A protein surface made of exposed strands sets a binder a mixed chemical problem. Leucines and prolines offer nonpolar surface to cover, but charged side chains and backbone groups lie beside them and need either water or a polar partner. The target here, a putative gamma-glutamylcyclotransferase from Thiotrichaceae, presents such a surface to a 91-residue minibinder. All structures and outcomes below are computed predictions, not measurements.

Target sequence: MLPFKAMANIFTYGSLMFDRVWTQVVKGCYASQSATLHGHQRLAMRGEDYPAAIPASQHFSITGVLYLSVSSVDIKRLDDFEGEYYLRLPTPVTTANGHTRLAETYILKPSYRHIAEPFAWDEEHFRTYGIERFLTRYQGFHEV

Starting binder: MKKSKVEKGMDIFMAGLRILIAKSEKQGKDPKRTAELKAYLSELQNLKPEDFTPAQLIKLASRVVDNEKDPKLKKIAQKYRKKIKAELAKN

The two are predicted to dock like this:
């Protein structure tokens, strides 16, 4: 039984999958690995560069990055970063070796479902173009 | 076959969440919070007892308690967390 009860594994599927974004938000260093969240769909968000995950049929899955044993202090930073659109919910994720691990994932709040588009988030477009715009807005805000 | 302590604890947790949802709906004061509790229950239903340790289950129940702002609903969440702890402590 782990004595530090506030730690959690965090599954990321959007901007936080990218180390350039992750390291701007958290201070600690964490082991990470590829993982899959089943029964969820990753959709574009109206007017945003980042996506939302919503519950869906088991045919849908999201591949992303699982960060291990994230501290409670950094989880608070992540909660502040994710803001009002998301709930951090308990989810099983499957790692490349086939093991299932309990993680927590930022899932779109039901009250904000209307902001999700009916089409998938374009991860390649974010990697190529959106990330620079996203980081510029984030860094400019914090550098003032 | 017999349920593990963790599986029984999960059953207690989900029963507690269903009661919280029902009372939150009856109050009618915070439909957004009611929907959030429903989302939490829905994700828990995707988890299996082998995905949890006792400590992780208590942590999840504690988050429901800590996030509840309504004193009456918070007391209910605390009651069910206590029941979960008692179940997990059985030999």
């Amino acid at each position: 039984m782990l004595p530090f009860k506030a730690m959690a594994n965090i599954f990321t599927y959007g901007s936080l999958m990218f180390d350039r974004v992750w390291t701007q938000v958290v201070k600690g260093c964490y082991a990470s690995q590829s993982a899959t969240l089943h029964g969820h769909q990753r959709l574009a968000m109206r007017g945003e560069d980042y996506p939302a995950a919503i519950p869906a049929s088991q045919h849908f899955s999201i591949t992303g990055v699982l960060y291990l044993s994230v501290s409670s202090v950094d989880i608070k930073r992540l909660d502040d970063f994710e803001g009002e659109y998301y709930l951090r919910l308990p989810t099983p994720v499957t790692t490349a070796n086939g093991h299932t691990r309990l993680a927590e994932t930022y899932i779109l709040k039901p009250s904000y479902r209307h902001i999700a588009e009916p089409f998938a988030w374009d991860e390649e477009h974010f990697r190529t173009y959106g990330i620079e715009r996203f980081l510029t807005r984030y860094q400019g805000f914090h550098e003032v | 076959m017999k349920k593990s302590k963790v599986e029984k604890g999960m059953d207690i947790f989900m029963a507690g969440l269903r009661i919280l949802i029902a009372k939150s709906e009856k109050q009618g004061k915070d439909p957004k919070r009611t929907a959030e509790l429903k989302a939490y229950l829905s994700e828990l239903q995707n988890l299996k007892p082998e995905d949890f340790t006792p400590a992780q289950l208590i942590k999840l129940a504690s988050r429901v308690v800590d996030n509840e702002k309504d004193p009456k609903l918070k007391k209910i969440a605390q009651k069910y967390r206590k029941k979960i702890k008692a179940e997990l402590a059985k030999n």

The binder faces the target with helix 2, helix 3 and the loop between them. Each variant carries one or more swaps in the binder and is compared with the reference, the best design so far, which at first is the starting design.

What happens when L60->D and R63->A are made together in helix 3, where L60 rests on the target's P90 and R63 forms a salt bridge with its E104, close to the like charge of its R88? This variant is expected to be a much weaker binder, and it has no reliable modelled position on the target. Putting a charge against proline and removing a salt bridge could each be costly, but their effects cannot be separated here.

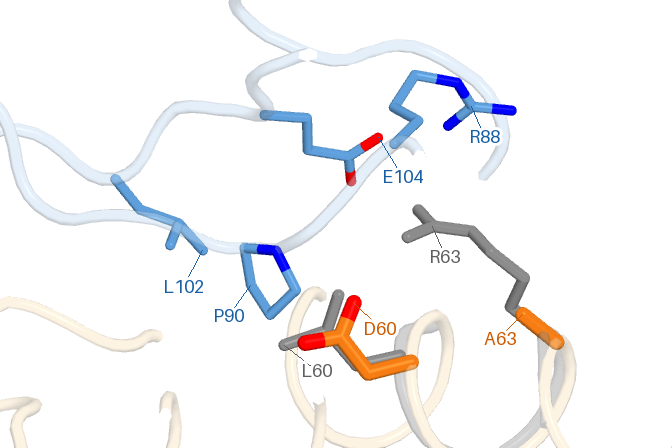
L60->D and R63->A are overlaid on the earlier pose near target R88, P90 and E104, with old side chains gray, new ones orange and target residues blue. Only one of the repeated predictions is pictured each time, with dashes for its possible hydrogen bonds; a bond that most other predictions lack is treated as absent in the text.

What if the positive charge stays, with R63->K at the salt bridge to target E104, while A35->F enlarges a helix 2 residue touching target P110? Much weaker binding is expected, with no dependable pose. Lysine lacks the reach and the broad hydrogen-bonding group of arginine, which may matter, though either swap could be responsible.

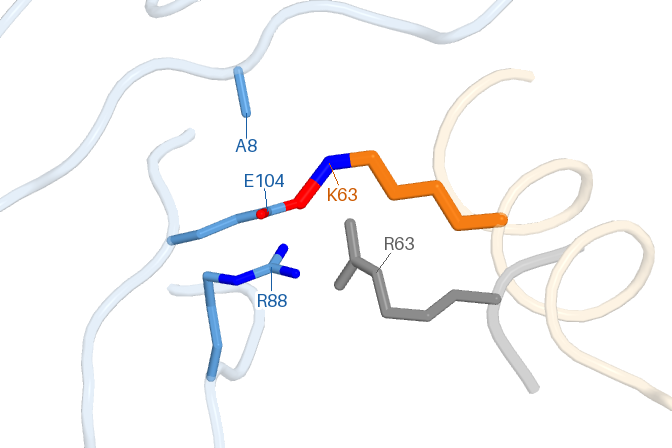
R63->K is shown with target A8, R88 and E104.

How does R63->K fare alongside E43->F, which replaces a helix 2 glutamate that hydrogen-bonds to the target's H40 and lies against its L89? The pair is expected to make a much weaker binder, and its placement is uncertain. The ring may be too bulky for this spot, but the altered partner for target E104 is also a suspect.

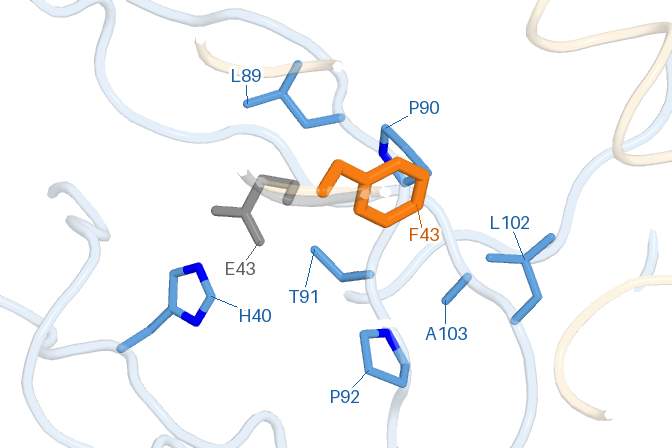
E43->F is overlaid on the earlier pose among target H40, L89, P90 and P92.

Does E43->L alone, trading the hydrogen bond to target H40 for a nonpolar side chain beside target L89, suit the site? The variant is expected to bind much more weakly, and no trustworthy complex emerges. Nonpolar character alone is evidently insufficient at position 43, perhaps because branched leucine fits the space poorly.

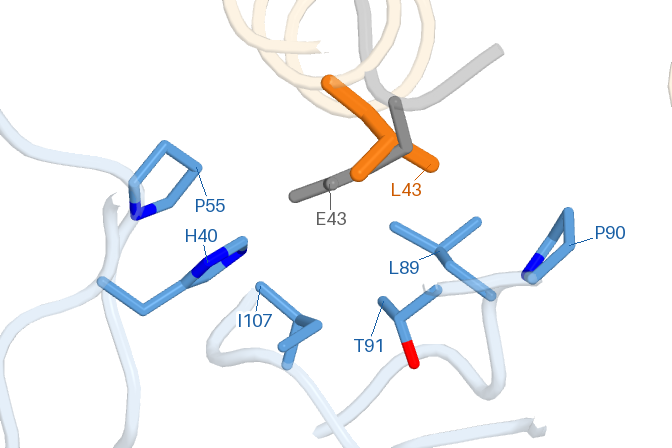
E43->L is shown with target H40, L89, P90 and I107.

What does Y40->I do in helix 2, where the binder's tyrosine covers target L89 and P90? It gives what is expected to be a weaker binder. The isoleucine only grazes L89, although binder R63 gains a hydrogen bond to the backbone of target R88. The shorter side chain probably cannot replace the broad face of the ring.

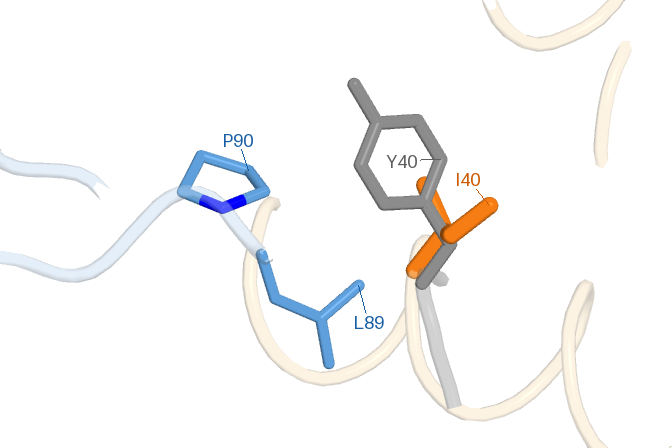
Y40->I is shown beside target L89 and P90.

And E43->A, which trims the glutamate touching target H40 and L89 to a methyl group? This variant is expected to be a stronger binder and becomes the reference, so A43 is carried forward. The hydrogen bond to H40 is gone, but alanine sits against target L89 and P90, and binder R63 gains a hydrogen bond to the backbone of target R88. Given the result with leucine, small size is the likely advantage, letting the helix lie close to the strand.

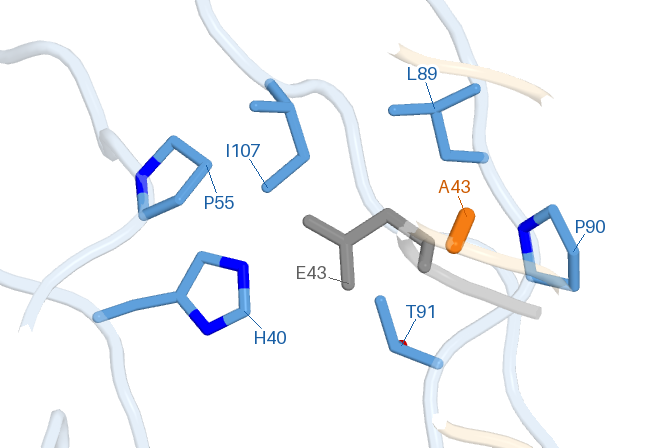
E43->A is shown with target H40, L89 and P90.

In the binder's loop, L47 touches target P90, T91, P92 and L102, so what follows from L47->M? A much weaker binder is expected. Methionine still reaches P90, P92 and L102, losing only T91. Its greater flexibility may carry a cost, but the contacts do not explain so large a drop.

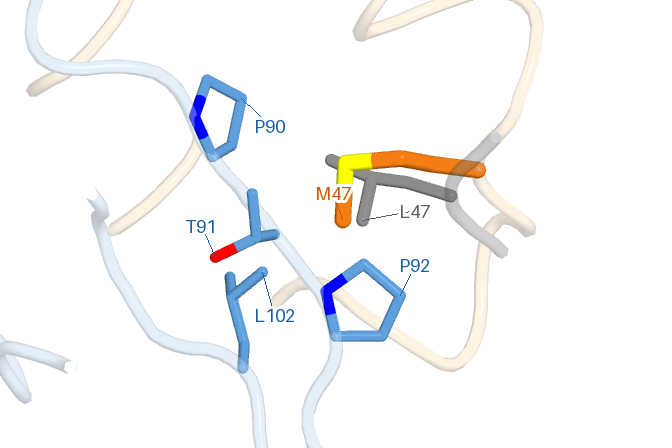
L47->M is shown with target P90, T91, P92 and L102.

What comes of combining F52->M, at a loop residue lying on target P90 and L102, with Q56->L, at a helix 3 residue that also meets L102? The variant is expected to be a far weaker binder and lacks a reliable pose. Both new side chains are nonpolar, like the patch they would face, so shape may be the difficulty. Neither swap can be blamed individually.

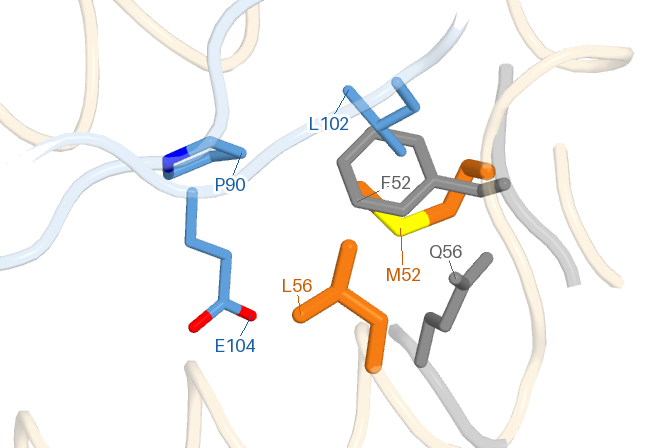
Q56->L and F52->M are shown with target P90, L102 and E104.

What if A43->W enlarges the alanine against target L89 and P90, while Q56->G removes a side chain touching target L102? Binding is expected to be much weaker, with no convincing placement. Crowding by tryptophan would fit the other results at position 43. Glycine also tends to destabilize helices, however, and could contribute.

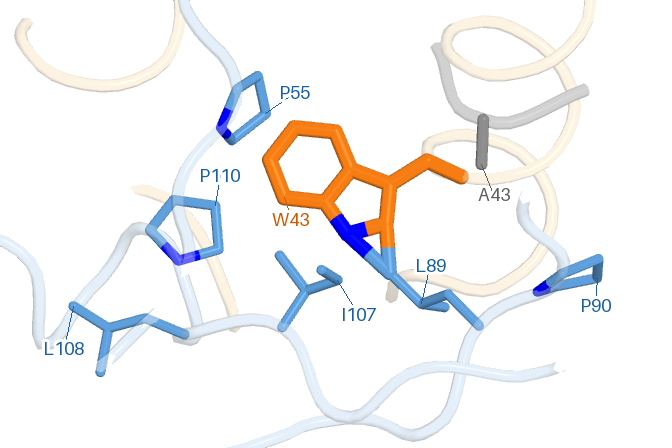
A43->W is shown among target P55, L89, P90 and I107.

Binder A39, in helix 2, only brushes target L87, L89 and P110, so how does the longer side chain of A39->K fare? The result is expected to be a much weaker binder, whose position on the target is unresolved. Lysine probably brings both bulk and an unpaired charge into a narrow nonpolar space.

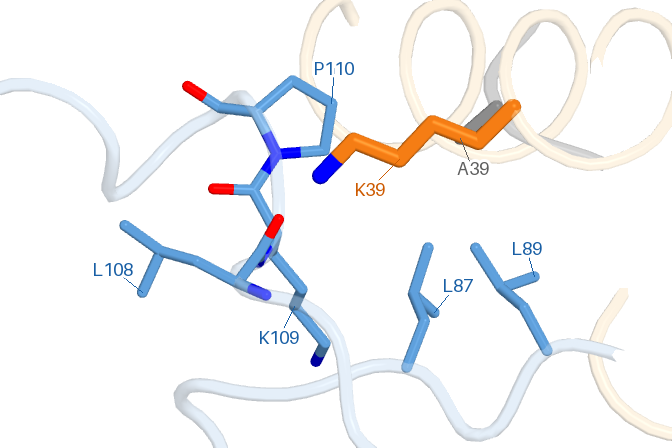
A39->K is overlaid on the earlier pose near target L87, L89, K109 and P110.

How does the loop respond to L47->T, which puts a smaller, more polar residue where leucine meets target P90, T91, P92 and L102? This variant is expected to bind far more weakly, and no pose can be trusted. Threonine may be too short and polar to cover the patch. Together with the methionine result, this suggests that leucine's particular shape matters.

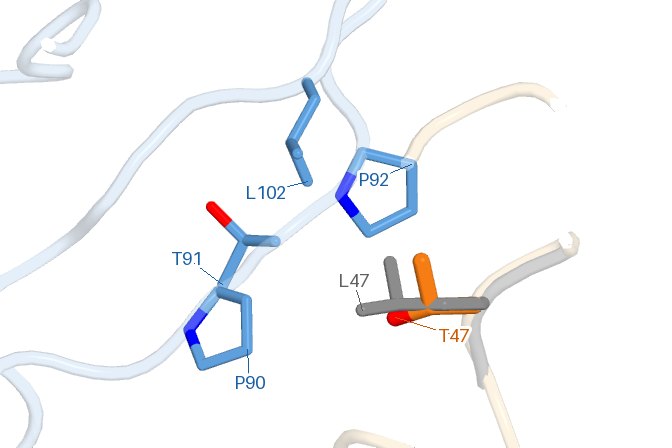
L47->T is overlaid on the earlier pose beside target P90, T91, P92 and L102.

What about L47->F at that same patch, together with A39->S at the alanine that skims target L87, L89 and P110? The combination is expected to be a weaker binder. Phenylalanine keeps the leucine's partners and serine settles against target L89, but binder R63 loses its hydrogen bond to the backbone of target R88. Either larger side chain might nudge the binder enough to disturb that bond.

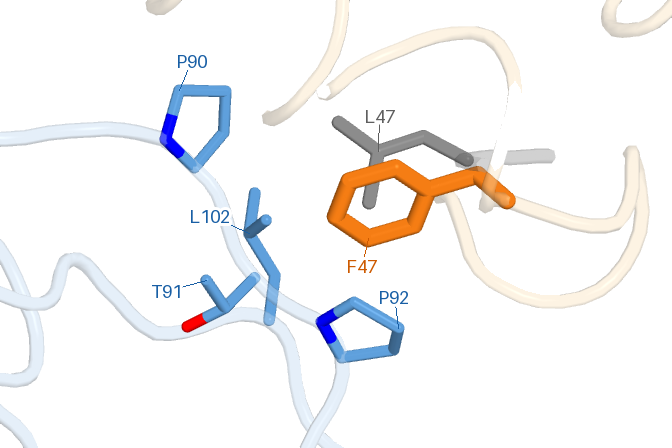
L47->F is shown with target P90, T91, P92 and L102.

What is the effect of Y40->F, which removes the hydroxyl from the ring on target L89, paired with Q56->K at the glutamine on target L102? Weaker binding is expected. The phenylalanine lies on target L89 and P90, while the lysine hardly reaches L102. That loosened contact is a plausible cause, though a role for the missing hydroxyl cannot be excluded.

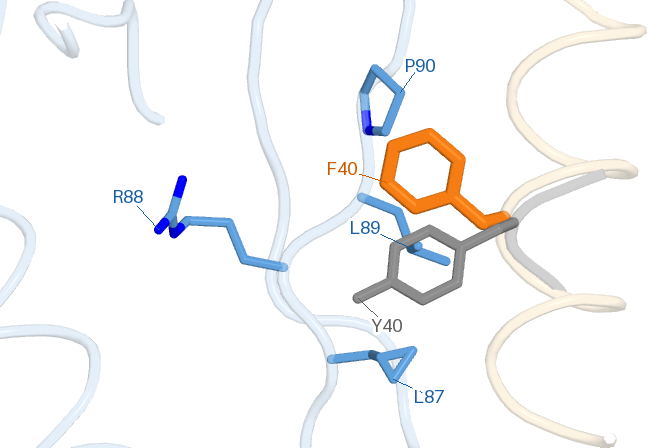
Y40->F is shown with target L87, R88, L89 and P90.

What if a positive charge moves between helices, with Y40->K replacing the ring on target L89 and R63->A replacing the arginine that bonds to target E104 and the R88 backbone? The variant is expected to be a much weaker binder, without a credible pose. Any relief of repulsion from target R88 seems outweighed by the lost polar bonds, the charge placed beside leucine, or both.

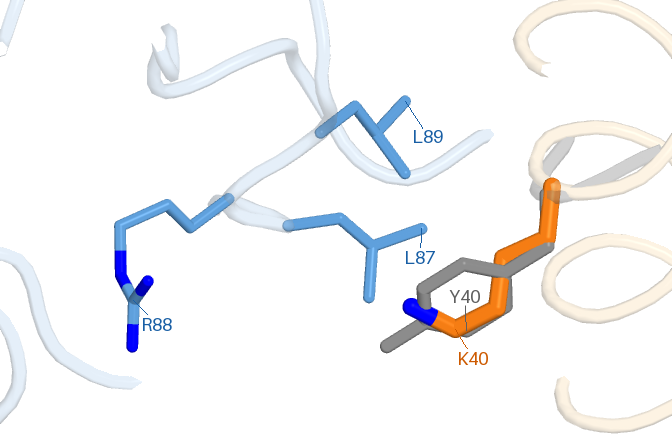
Y40->K is overlaid on the earlier pose near target L87, R88 and L89.

How does a charge reversal, K32->D, play out where helix 2 leans on S111 in a target loop? It is expected to give a much stronger binder, and this variant, carrying D32 and A43, becomes the reference. Aspartate touches target K109 and S111 and hydrogen-bonds to both the side chain and the backbone of S111. A short, negative acceptor probably suits this loop better than a lysine near K109 does.

The binder also shifts on the target. Its E36 moves from target L87 to L89, its A39 now rests on L89, and its A43 reaches P92. Meanwhile binder Y40 leaves target L89 and binder L47 leaves target P90, so the gain may reflect this resettling as well as the new bonds.

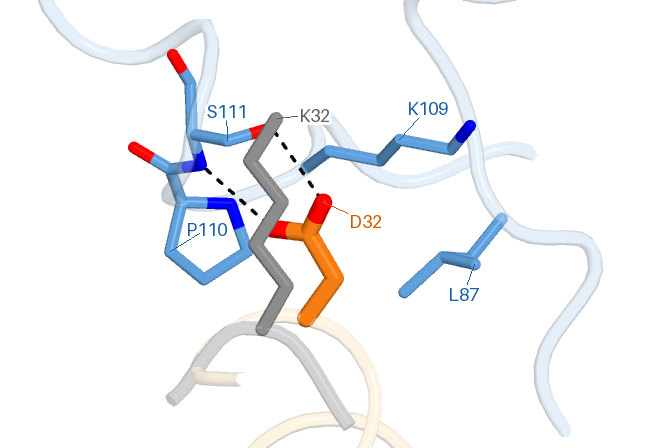
K32->D is shown with the old binder overlaid on the new pose, near target K109, P110 and S111.

In this pose, what follows from A35->F, at the helix 2 alanine on target P110, together with F52->I, at the loop residue on target L102? The variant is expected to be a stronger binder and becomes the reference with both swaps kept. F35 spreads across target P55, L87, L89, I107 and P110, while I52 stays on L102. Binder D51, Q56 and L60 regain contact with target T100, L102 and P90, respectively.

The ring's broad nonpolar coverage is an attractive explanation, but no variant isolates it. A35->F also appears earlier with R63->K, in a variant predicted to bind much more weakly, so the accompanying swap or the surrounding design probably matters.

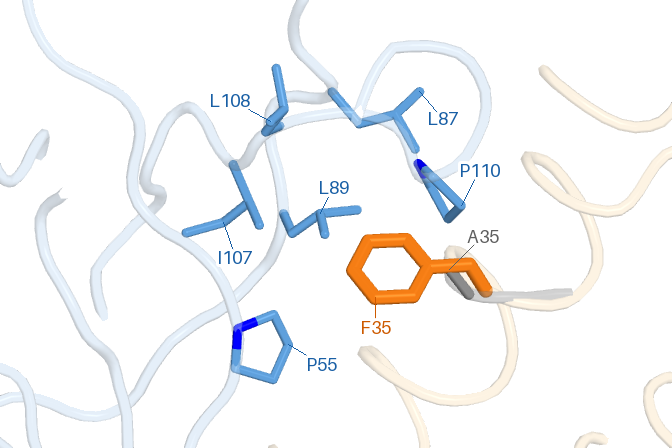
A35->F is shown among target P55, L87, L89, I107 and P110.

The best design of the series thus carries K32->D, A35->F, E43->A and F52->I. It is expected to be a much stronger binder than the start, and its interface is predicted with confidence.

Final binder: MKKSKVEKGMDIFMAGLRILIAKSEKQGKDPDRTFELKAYLSALQNLKPEDITPAQLIKLASRVVDNEKDPKLKKIAQKYRKKIKAELAKN

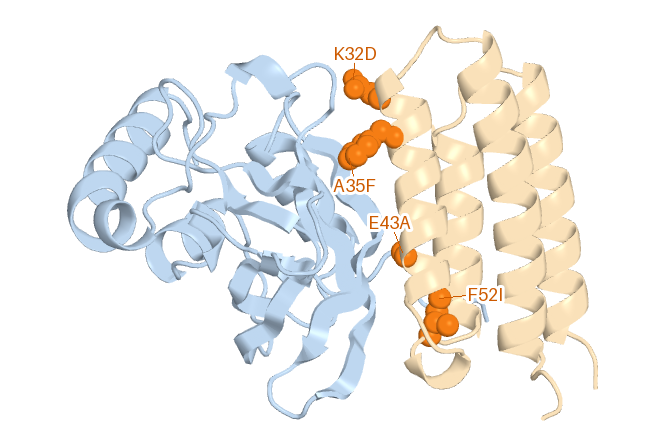
The whole final complex shows the target in pale blue and the binder in pale orange, with side chains that differ from the start as orange spheres.

The predictions favor a binder that covers the target's leucines and prolines with closely fitted side chains and adds polar bonds alongside. In helix 2, they favor aspartate at 32 for target S111 and small residues at 39 and 43 against target L89, P90 and P92. Tyrosine is preferred to isoleucine at 40, and phenylalanine at 35, in combination with isoleucine at 52, covers the patch around target L87 and I107. In the loop, leucine at 47 is the preferred partner for target P92 and L102.

In helix 3, the best design keeps Q56 on target L102, L60 on target P90, and K59 and R63 in salt bridges with target E104, although none of these positions is tested alone. The predictions argue against bulk at binder position 43, lysine at 39 and replacing leucine at 47. With less certainty, since those swaps come in pairs, they also disfavor charge at 40 or 60 and giving up glutamine at 56 or arginine at 63.